The site on this DUF2274 domain-containing protein from an unclassified Mesorhizobium posed a problem of mixed chemistry. Its helices and adjoining loops set leucines and methionine among acidic and basic side chains, so the binder, an antibody Fv, had to cover greasy surface while accommodating charge of both signs. All structures and outcomes here are predictions from a structural model, unverified by measurement.

Target: MLFPGQVVMSDELEMLTRVCRTACNERDIPLDSPQAQTLASHVLKLFLNGLMGEEELLSAERNRMKRQAHIAA

Starting design: VH: EVQLQQSGPELVRPGASMKISCKASGYSDTLILMNWVKQSHGKNLEWIGLILYLFALPSYNQKFKGKATLTVDKSSSTAYMELLSLTSEDSAVYYCARDHPGGAPLNALEYWGQGTTLTVSS VL: QAVVTQESALTTSPGETVTLTCRSSTGAIGDGHDINWVQEKPDHLFTGLIGGTSNRFPGVPARFSGSLIGDKAALTITGAQTEDEAIYFCALDLKGNVVFGGGTKLTVL

Computed backbone of the complex, before any changes:
């Protein structure tokens, strides 16, 4: 969630989109699905909370997906 | 294939505002960066900005802050650019451009709309 | 503000290899940059050719290739054809700020 007046730079938007597309493709999540929207919302939340590196964001999302798969068993 | 259909040519008066639409057909994707580009009569291209569809998050070339406003309607896969306080210097052809959703590299200028001609007259 | 410079015009013949270049006023174009090459044909028909400096988009003829040569980005057309007569723009993505070159008019005689 963006706060009023908060700005995301264009290179940051490019990076966020890359992370989301990569994570979705790795899990065969269609990019136009509700699951992709949920994943992207989580990535944006991590970024807004200070996790700003591309590799760090991708690693965090990969680890979240591993935890979800384990819990859903 | 992605096809980008833009709204038709416009003739407007100085001081008016106008909105150009860009609709993707045959494909829908919320993880899209849509770019907007101005082509002046001397064939020069200027990047206006981009918008991330999913969150409707725009980012602008500093030159176009206050002139252009980028928005999206995710439900119709349509991006919009509104141009404000038009002058003769805004007379140009305007394009939307994007990549294939599953493609790399990101923020590519792969697919272009047909262009929207804006003429600002007195 | 970065200025991106291209040859204003080049002339080639069918079957010849021609190289168009793109240079930045801010320094060498290298691995950390993202270059797009775009073709404009008459009546404002724009088509992307190359992204990420060297990645040809699907459906683009194999005669088009992108590379780095010295401090510049380059678009090479190996075996130019008459339909390649067009204006070619490079676009440099500088940390999310895209700057277009002035375009090269390629004539194929």
């Amino acid at each position: 969630m963006l706060f009023p007046g908060q700005v995301v730079m264009s290179d940051e938007l490019e990076m966020l989109t890359r992370v989301c597309r990569t994570a979705c493709n790795e899990r065969d999540i269609p990019l136009d699905s509700p699951q992709a929207q949920t994943l992207a919302s989580h990535v944006l939340k991590l970024f807004l909370n200070g996790l700003m590196g591309e590799e760090e964001l991708l690693s965090a999302e990969r680890n979240r997906m591993k935890r979800q798969a384990h819990i859903a068993a | 294939e992605v096809q980008l259909q833009q709204s038709g040519p416009e003739l407007v008066r100085p001081g008016a505002s106008m909105k150009i639409s860009c609709k993707a057909s045959g494909y829908s994707d919320t993880l899209i960066l849509m770019n907007w580009v101005k082509q002046s009569h001397g064939k020069n291209l200027e990047w206006i900005g981009l918008i991330l569809y999913l969150f409707a998050l725009p980012s602008y070339n500093q030159k176009f802050k206050g002139k252009a406003t980028l928005t999206v309607d995710k439900s119709s896969s349509t991006a919009y650019m509104e141009l404000l306080s038009l002058t003769s210097e805004d007379s140009a052809v305007y394009y939307c451009a994007r990549d294939h959703p599953g493609g790399a590299p990101l923020n590519a200028l792969e697919y272009w709309g047909q262009g929207t001609t804006l003429t600002v007259s007195s | 503000q970065a200025v991106v410079t291209q040859e204003s015009a080049l002339t080639t013949s069918p079957g010849e290899t021609v190289t168009l270049t793109c240079r930045s006023s801010t320094g060498a174009i290298g691995d950390g940059h993202d270059i797009n090459w775009v073709q404009e044909k008459p009546d404002h028909l724009f088509t992307g050719l190359i992204g990420g400096t060297s990645n040809r988009f699907p459906g683009v003829p194999a005669r088009f290739s992108g590379s780095l040569i010295g401090d510049k980005a380059a678009l090479t057309i190996t075996g130019a054809q008459t339909e390649d007569e067009a204006i070619y723009f490079c676009a440099l993505d500088l940390k999310g700020n895209v700057v277009f070159g002035g375009g090269t008019k390629l004539t194929v005689l």

Numbering runs sequentially along each chain. At the start, the heavy chain's first two CDR loops lay against the target from around Leu13 to Leu44, its third loop met the target's Glu14 and Arg21, and the light chain contributed only its third loop.

The first mutant had lysine in place of light-chain Asp93 and histidine in place of light-chain Gly96. The aspartate had sat near the like-charged target Glu14, while the glycine backbone hydrogen-bonded to target Ser10. Interaction was predicted to be favoured, and both substitutions were carried forward. Lys93 formed a salt bridge with Glu14, His96 rested against target Met9, and the backbone of light-chain Lys95 bonded to target Ser10 and Asp11. Turning repulsion into attraction probably helped, though neither substitution was tested alone.

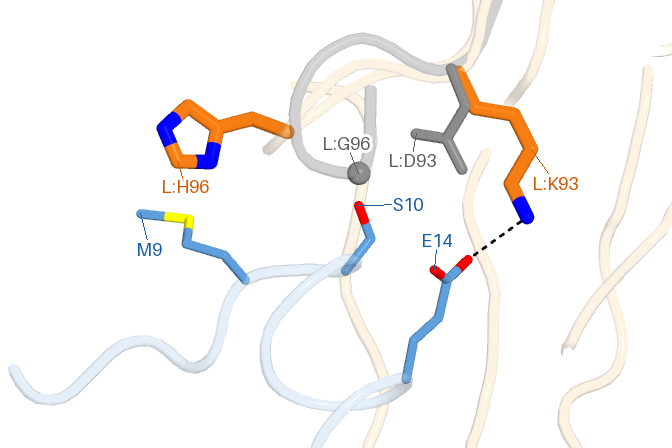
Light-chain Lys93 and His96 by target Met9, Ser10 and Glu14, with old side chains gray, new ones orange and target residues blue. Each close-up shows one of several predicted models, with close polar atoms joined by dashes; the text goes by what most predictions agree on, which may be fewer bonds.

Next came leucine in place of light-chain His96, the partner of target Met9. Predicted binding was far worse than that of the best design so far. The model could not place this mutant reliably, so hydrophobicity alone apparently did not suffice here.

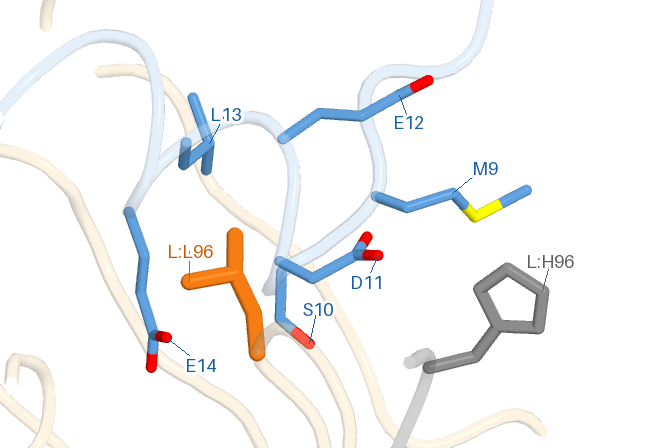
Leucine in place of light-chain His96, overlaid on the earlier pose by target Met9 to Glu14.

Isoleucine was tried in place of heavy-chain Leu52, which lay against target Leu13. Computed affinity decreased sharply, and no dependable pose emerged. Isoleucine branches closer to the backbone than leucine, which may have spoiled a close fit.

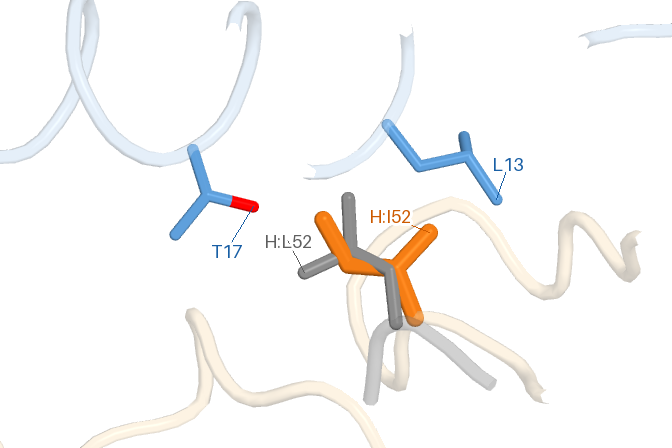
Isoleucine in place of heavy-chain Leu52, with target Leu13 and Thr17.

Another mutant put tyrosine in place of heavy-chain Gly103, which only grazed target Arg21. This seemed to leave predicted affinity lower. The ring did reach target Asn25, but the loop may have needed glycine's flexibility more than an extra contact.

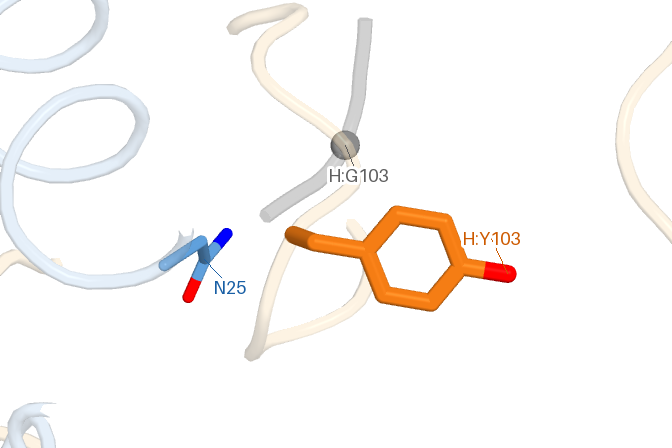
Tyrosine in place of heavy-chain Gly103, with target Asn25.

Threonine in place of heavy-chain Ser28 was paired with valine in place of heavy-chain Phe55. The serine had skimmed target Asp32, and the ring had covered target Ala40, Ser41 and Leu44. The modelled interaction was disfavoured. Thr28 remained marginal, while Val55 reached only Leu44, making lost helix coverage the likelier, though unproven, cause.

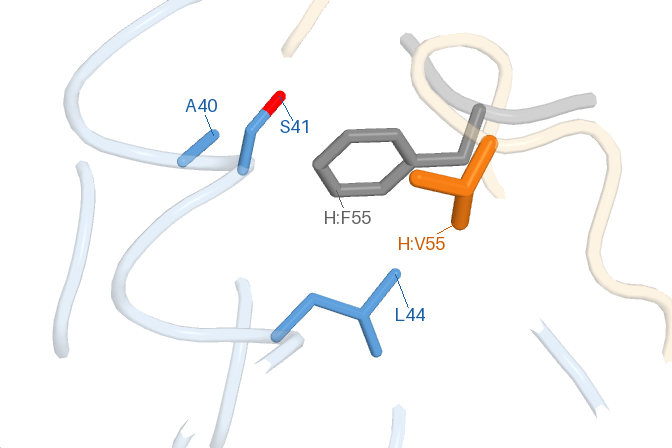
Valine in place of heavy-chain Phe55, with target Ala40, Ser41 and Leu44.

Tyrosines then went in place of heavy-chain Leu31 and light-chain Lys95. The leucine had nestled against target Cys20 and Arg21, and the lysine had lain along target Asp11, its backbone bonded to that residue and Ser10. Binding was expected to be much worse than for the best design so far. With no trustworthy pose, neither crowding at position 31 nor loss of charge at 95 could be singled out.

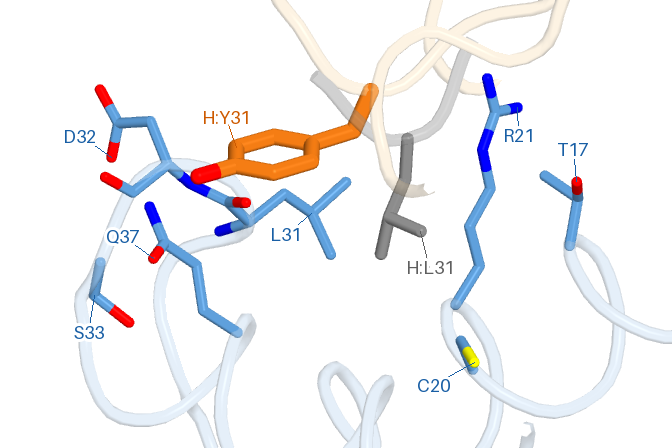
Tyrosine in place of heavy-chain Leu31, overlaid on the earlier pose near target Thr17, Cys20 and Arg21.

The next mutant combined isoleucine in place of heavy-chain Leu106, which spanned target Glu14, Thr17, Arg18 and Arg21, with phenylalanine in place of light-chain His96, beside target Met9. Predicted affinity roughly matched the best design so far, and the pair was not kept. Ile106 held all its contacts but Glu14, and Phe96 still met Met9. Heavy-chain Thr30 gained a hydrogen bond to the backbone of target Leu31, and heavy-chain Leu33 a contact with Thr17. Given leucine's earlier result, position 96 perhaps preferred a flat ring.

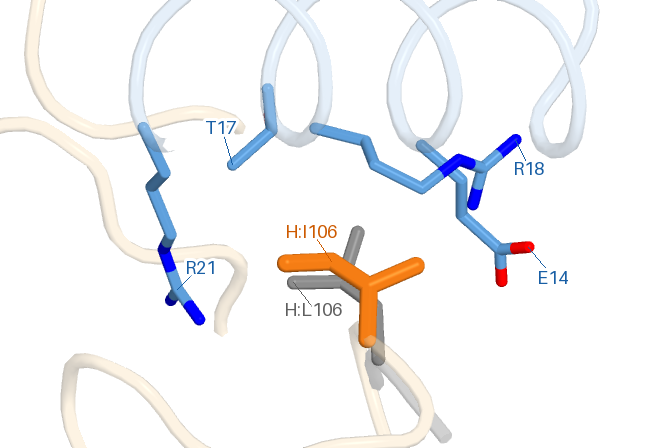
Isoleucine in place of heavy-chain Leu106, with target Glu14, Thr17, Arg18 and Arg21.

Lysine went in place of heavy-chain Ser28, at the fringe of target Asp32. It appeared to leave computed affinity about where it was, and serine stayed. The lysine hardly engaged Asp32 either; an opposite charge nearby presumably offered little without a salt bridge.

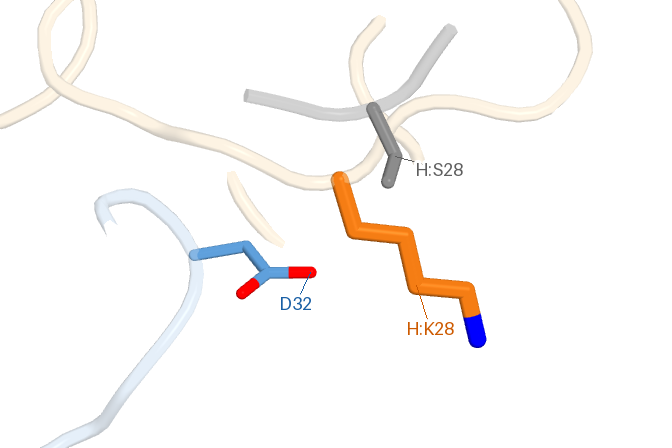
Lysine in place of heavy-chain Ser28, with target Asp32.

Phenylalanine in place of heavy-chain Leu57 came with glutamate in place of heavy-chain Ser59. The leucine had gathered target Leu2, Leu13 and Leu44, and the serine had hydrogen-bonded to the target backbone at Val8 and Ser10. Interaction was predicted to be strongly disfavoured, and the binding mode became uncertain. Either larger side chain might have overfilled its space.

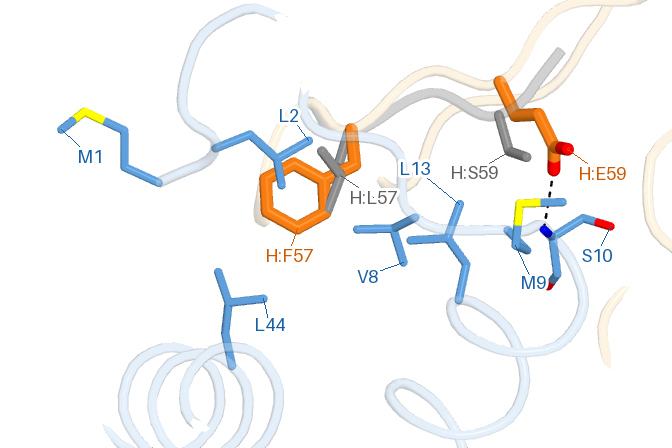
Heavy-chain Phe57 and Glu59, with target Leu2, Val8, Ser10, Leu13 and Leu44.

A further mutant had tyrosine in place of heavy-chain Leu54, which touched target Gln37, and phenylalanine in place of heavy-chain Ser59, the partner of the target backbone. Modelled binding fell far below that of the best design so far, again without a convincing pose. Both mutants at position 59 had traded a small hydroxyl for bulk, suggesting that serine mattered, although each carried a second substitution.

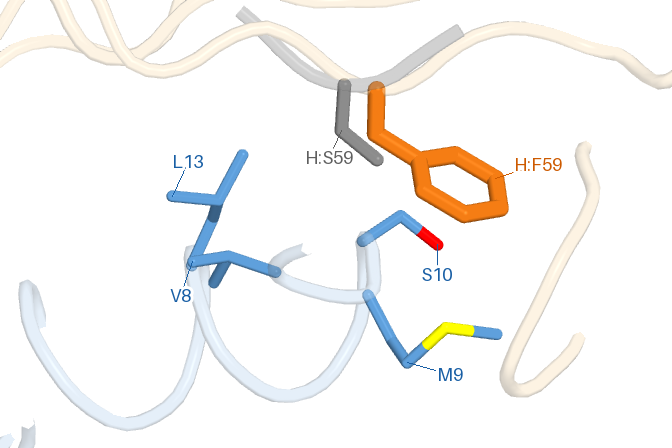
Phenylalanine in place of heavy-chain Ser59, with target Val8, Met9, Ser10 and Leu13.

Phenylalanine in place of heavy-chain Leu106, which lay along the target helix from Glu14 to Arg21, was joined by asparagine in place of light-chain Lys95, the neighbour of target Ser10 and Asp11. Predicted affinity decreased greatly. The pose shifted: Phe106 kept only Arg18 and Arg21, Asn95 made no lasting contact, and heavy-chain Leu31 lost its packing against Arg21. Either substitution could have unseated the antibody.

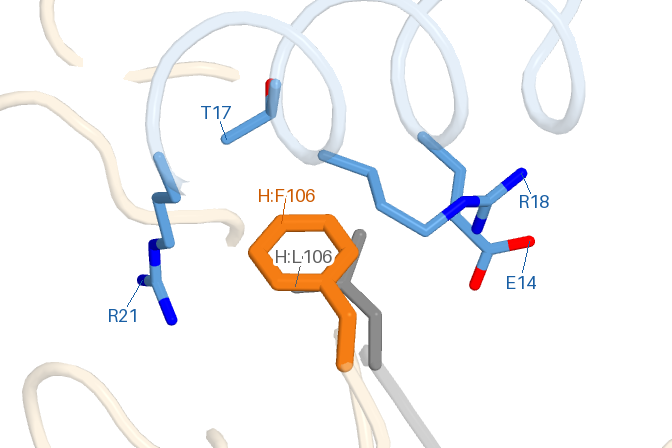
Phenylalanine in place of heavy-chain Leu106, with target Glu14, Thr17, Arg18 and Arg21.

Leucine in place of heavy-chain Asp29 accompanied tyrosine in place of heavy-chain Pro58. The aspartate had brushed target Leu31 and Asp32, and the proline target Val8 and Leu13. The pair seemed to leave expected affinity lower. Leu29 found no steady partner, while Tyr58 reached target Gly5 and Val7. Heavy-chain Leu33 picked up target Thr17, but heavy-chain Leu31 and Leu57 lost their packing against target Arg21 and Leu2, respectively, which possibly outweighed the gains.

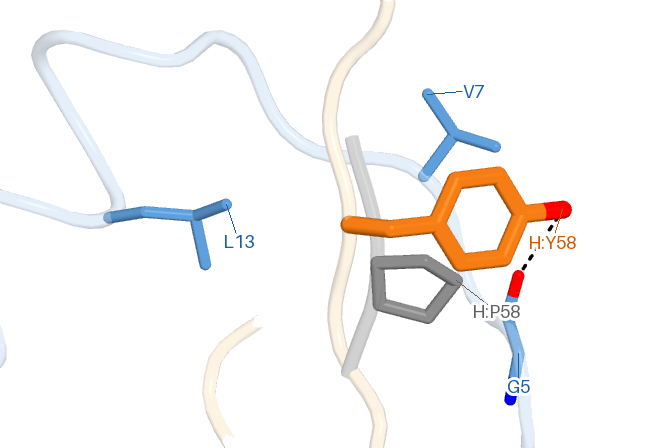
Tyrosine in place of heavy-chain Pro58, with target Gly5, Val7 and Leu13.

Tyrosine was then put in place of heavy-chain Ile32, which made only glancing contact with target Arg21. Interaction was predicted to be strongly favoured, and this became the best design so far. Yet the tyrosine scarcely touched Arg21 either. Heavy-chain Ser28 gained a hydrogen bond to target Asp32, while heavy-chain Arg98 came near the like-charged Arg21. These contacts hardly explained so large a gain; the ring may have steadied its own loop.

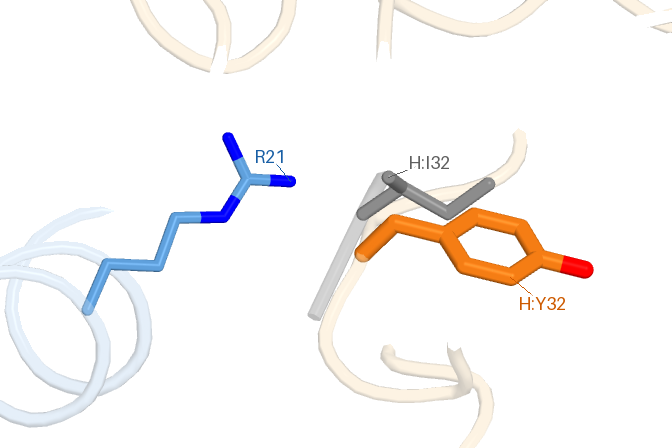
Tyrosine in place of heavy-chain Ile32, with target Arg21.

On that background came phenylalanine in place of heavy-chain Leu31, which fitted against target Thr17, Cys20 and Arg21. Computed binding was far worse than that of the best design so far. The backbone hydrogen bond to Arg21 survived, as did contact with Cys20, but the ring left Thr17 and Arg21 for target Leu31, Ala36 and Ala40. It was probably the wrong shape for the leucine's niche.

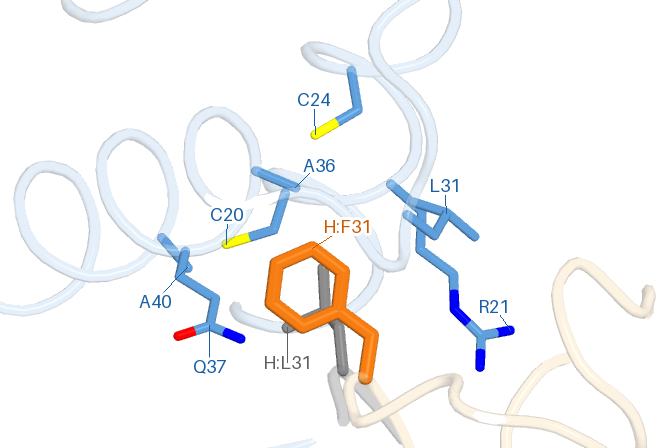
Phenylalanine in place of heavy-chain Leu31, with target Cys20, Arg21, Leu31, Ala36 and Ala40.

Phenylalanine in place of heavy-chain Leu31, the contact for target Thr17, Cys20 and Arg21, was also tried with leucine in place of heavy-chain Pro101, which had no stable target partner. Predicted affinity again decreased steeply. Phe31 sat as before, Leu101 reached target Leu31, and heavy-chain Arg98 no longer approached Arg21. Neither difference apparently made up for the ring.

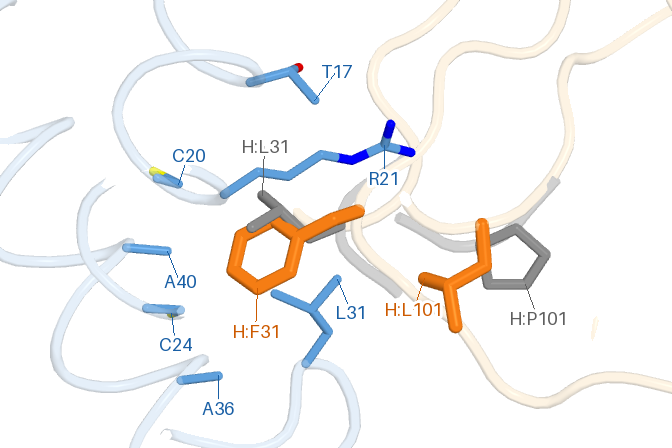
Heavy-chain Phe31 and Leu101, with target Thr17, Cys20, Arg21, Leu31, Ala36 and Ala40.

The best design overall carried light-chain Lys93 and His96 with heavy-chain Tyr32. Its interface was modelled with confidence, and it was predicted to bind far better than the start.

Final design: VH: EVQLQQSGPELVRPGASMKISCKASGYSDTLYLMNWVKQSHGKNLEWIGLILYLFALPSYNQKFKGKATLTVDKSSSTAYMELLSLTSEDSAVYYCARDHPGGAPLNALEYWGQGTTLTVSS VL: QAVVTQESALTTSPGETVTLTCRSSTGAIGDGHDINWVQEKPDHLFTGLIGGTSNRFPGVPARFSGSLIGDKAALTITGAQTEDEAIYFCALKLKHNVVFGGGTKLTVL

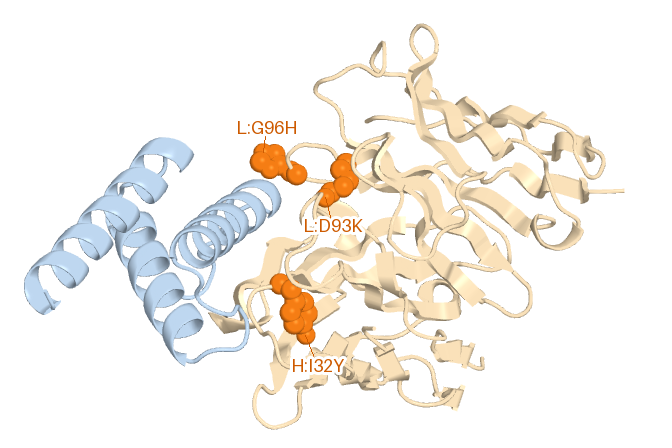
The final complex, with the target pale blue, the binder pale orange and side chains that differ from the start as orange spheres.

The predictions favoured a closely fitted hydrophobic surface on the heavy chain: Leu31 against target Thr17, Cys20 and Arg21, Leu52 and Leu57 around target Leu13, Phe55 across the helix bearing Leu44, and an aliphatic residue at 106 along the arginine-bearing helix. They also favoured tyrosine at heavy-chain 32, despite its slight contact.

Among polar groups, the preferred design met target Glu14 with light-chain Lys93 and heavy-chain Asn107, Arg21 with heavy-chain Asp99, and the stretch from Val8 to Asp11 with the small heavy-chain Ser59, light-chain Lys95 and a ring at light-chain 96. The predictions argued against aromatics at heavy-chain 31 or 103, isoleucine at heavy-chain 52 and leucine at light-chain 96. Less certainly, since these came in pairs, they discouraged an acid facing Glu14, shrinking heavy-chain Phe55, enlarging heavy-chain Ser59 and replacing light-chain Lys95.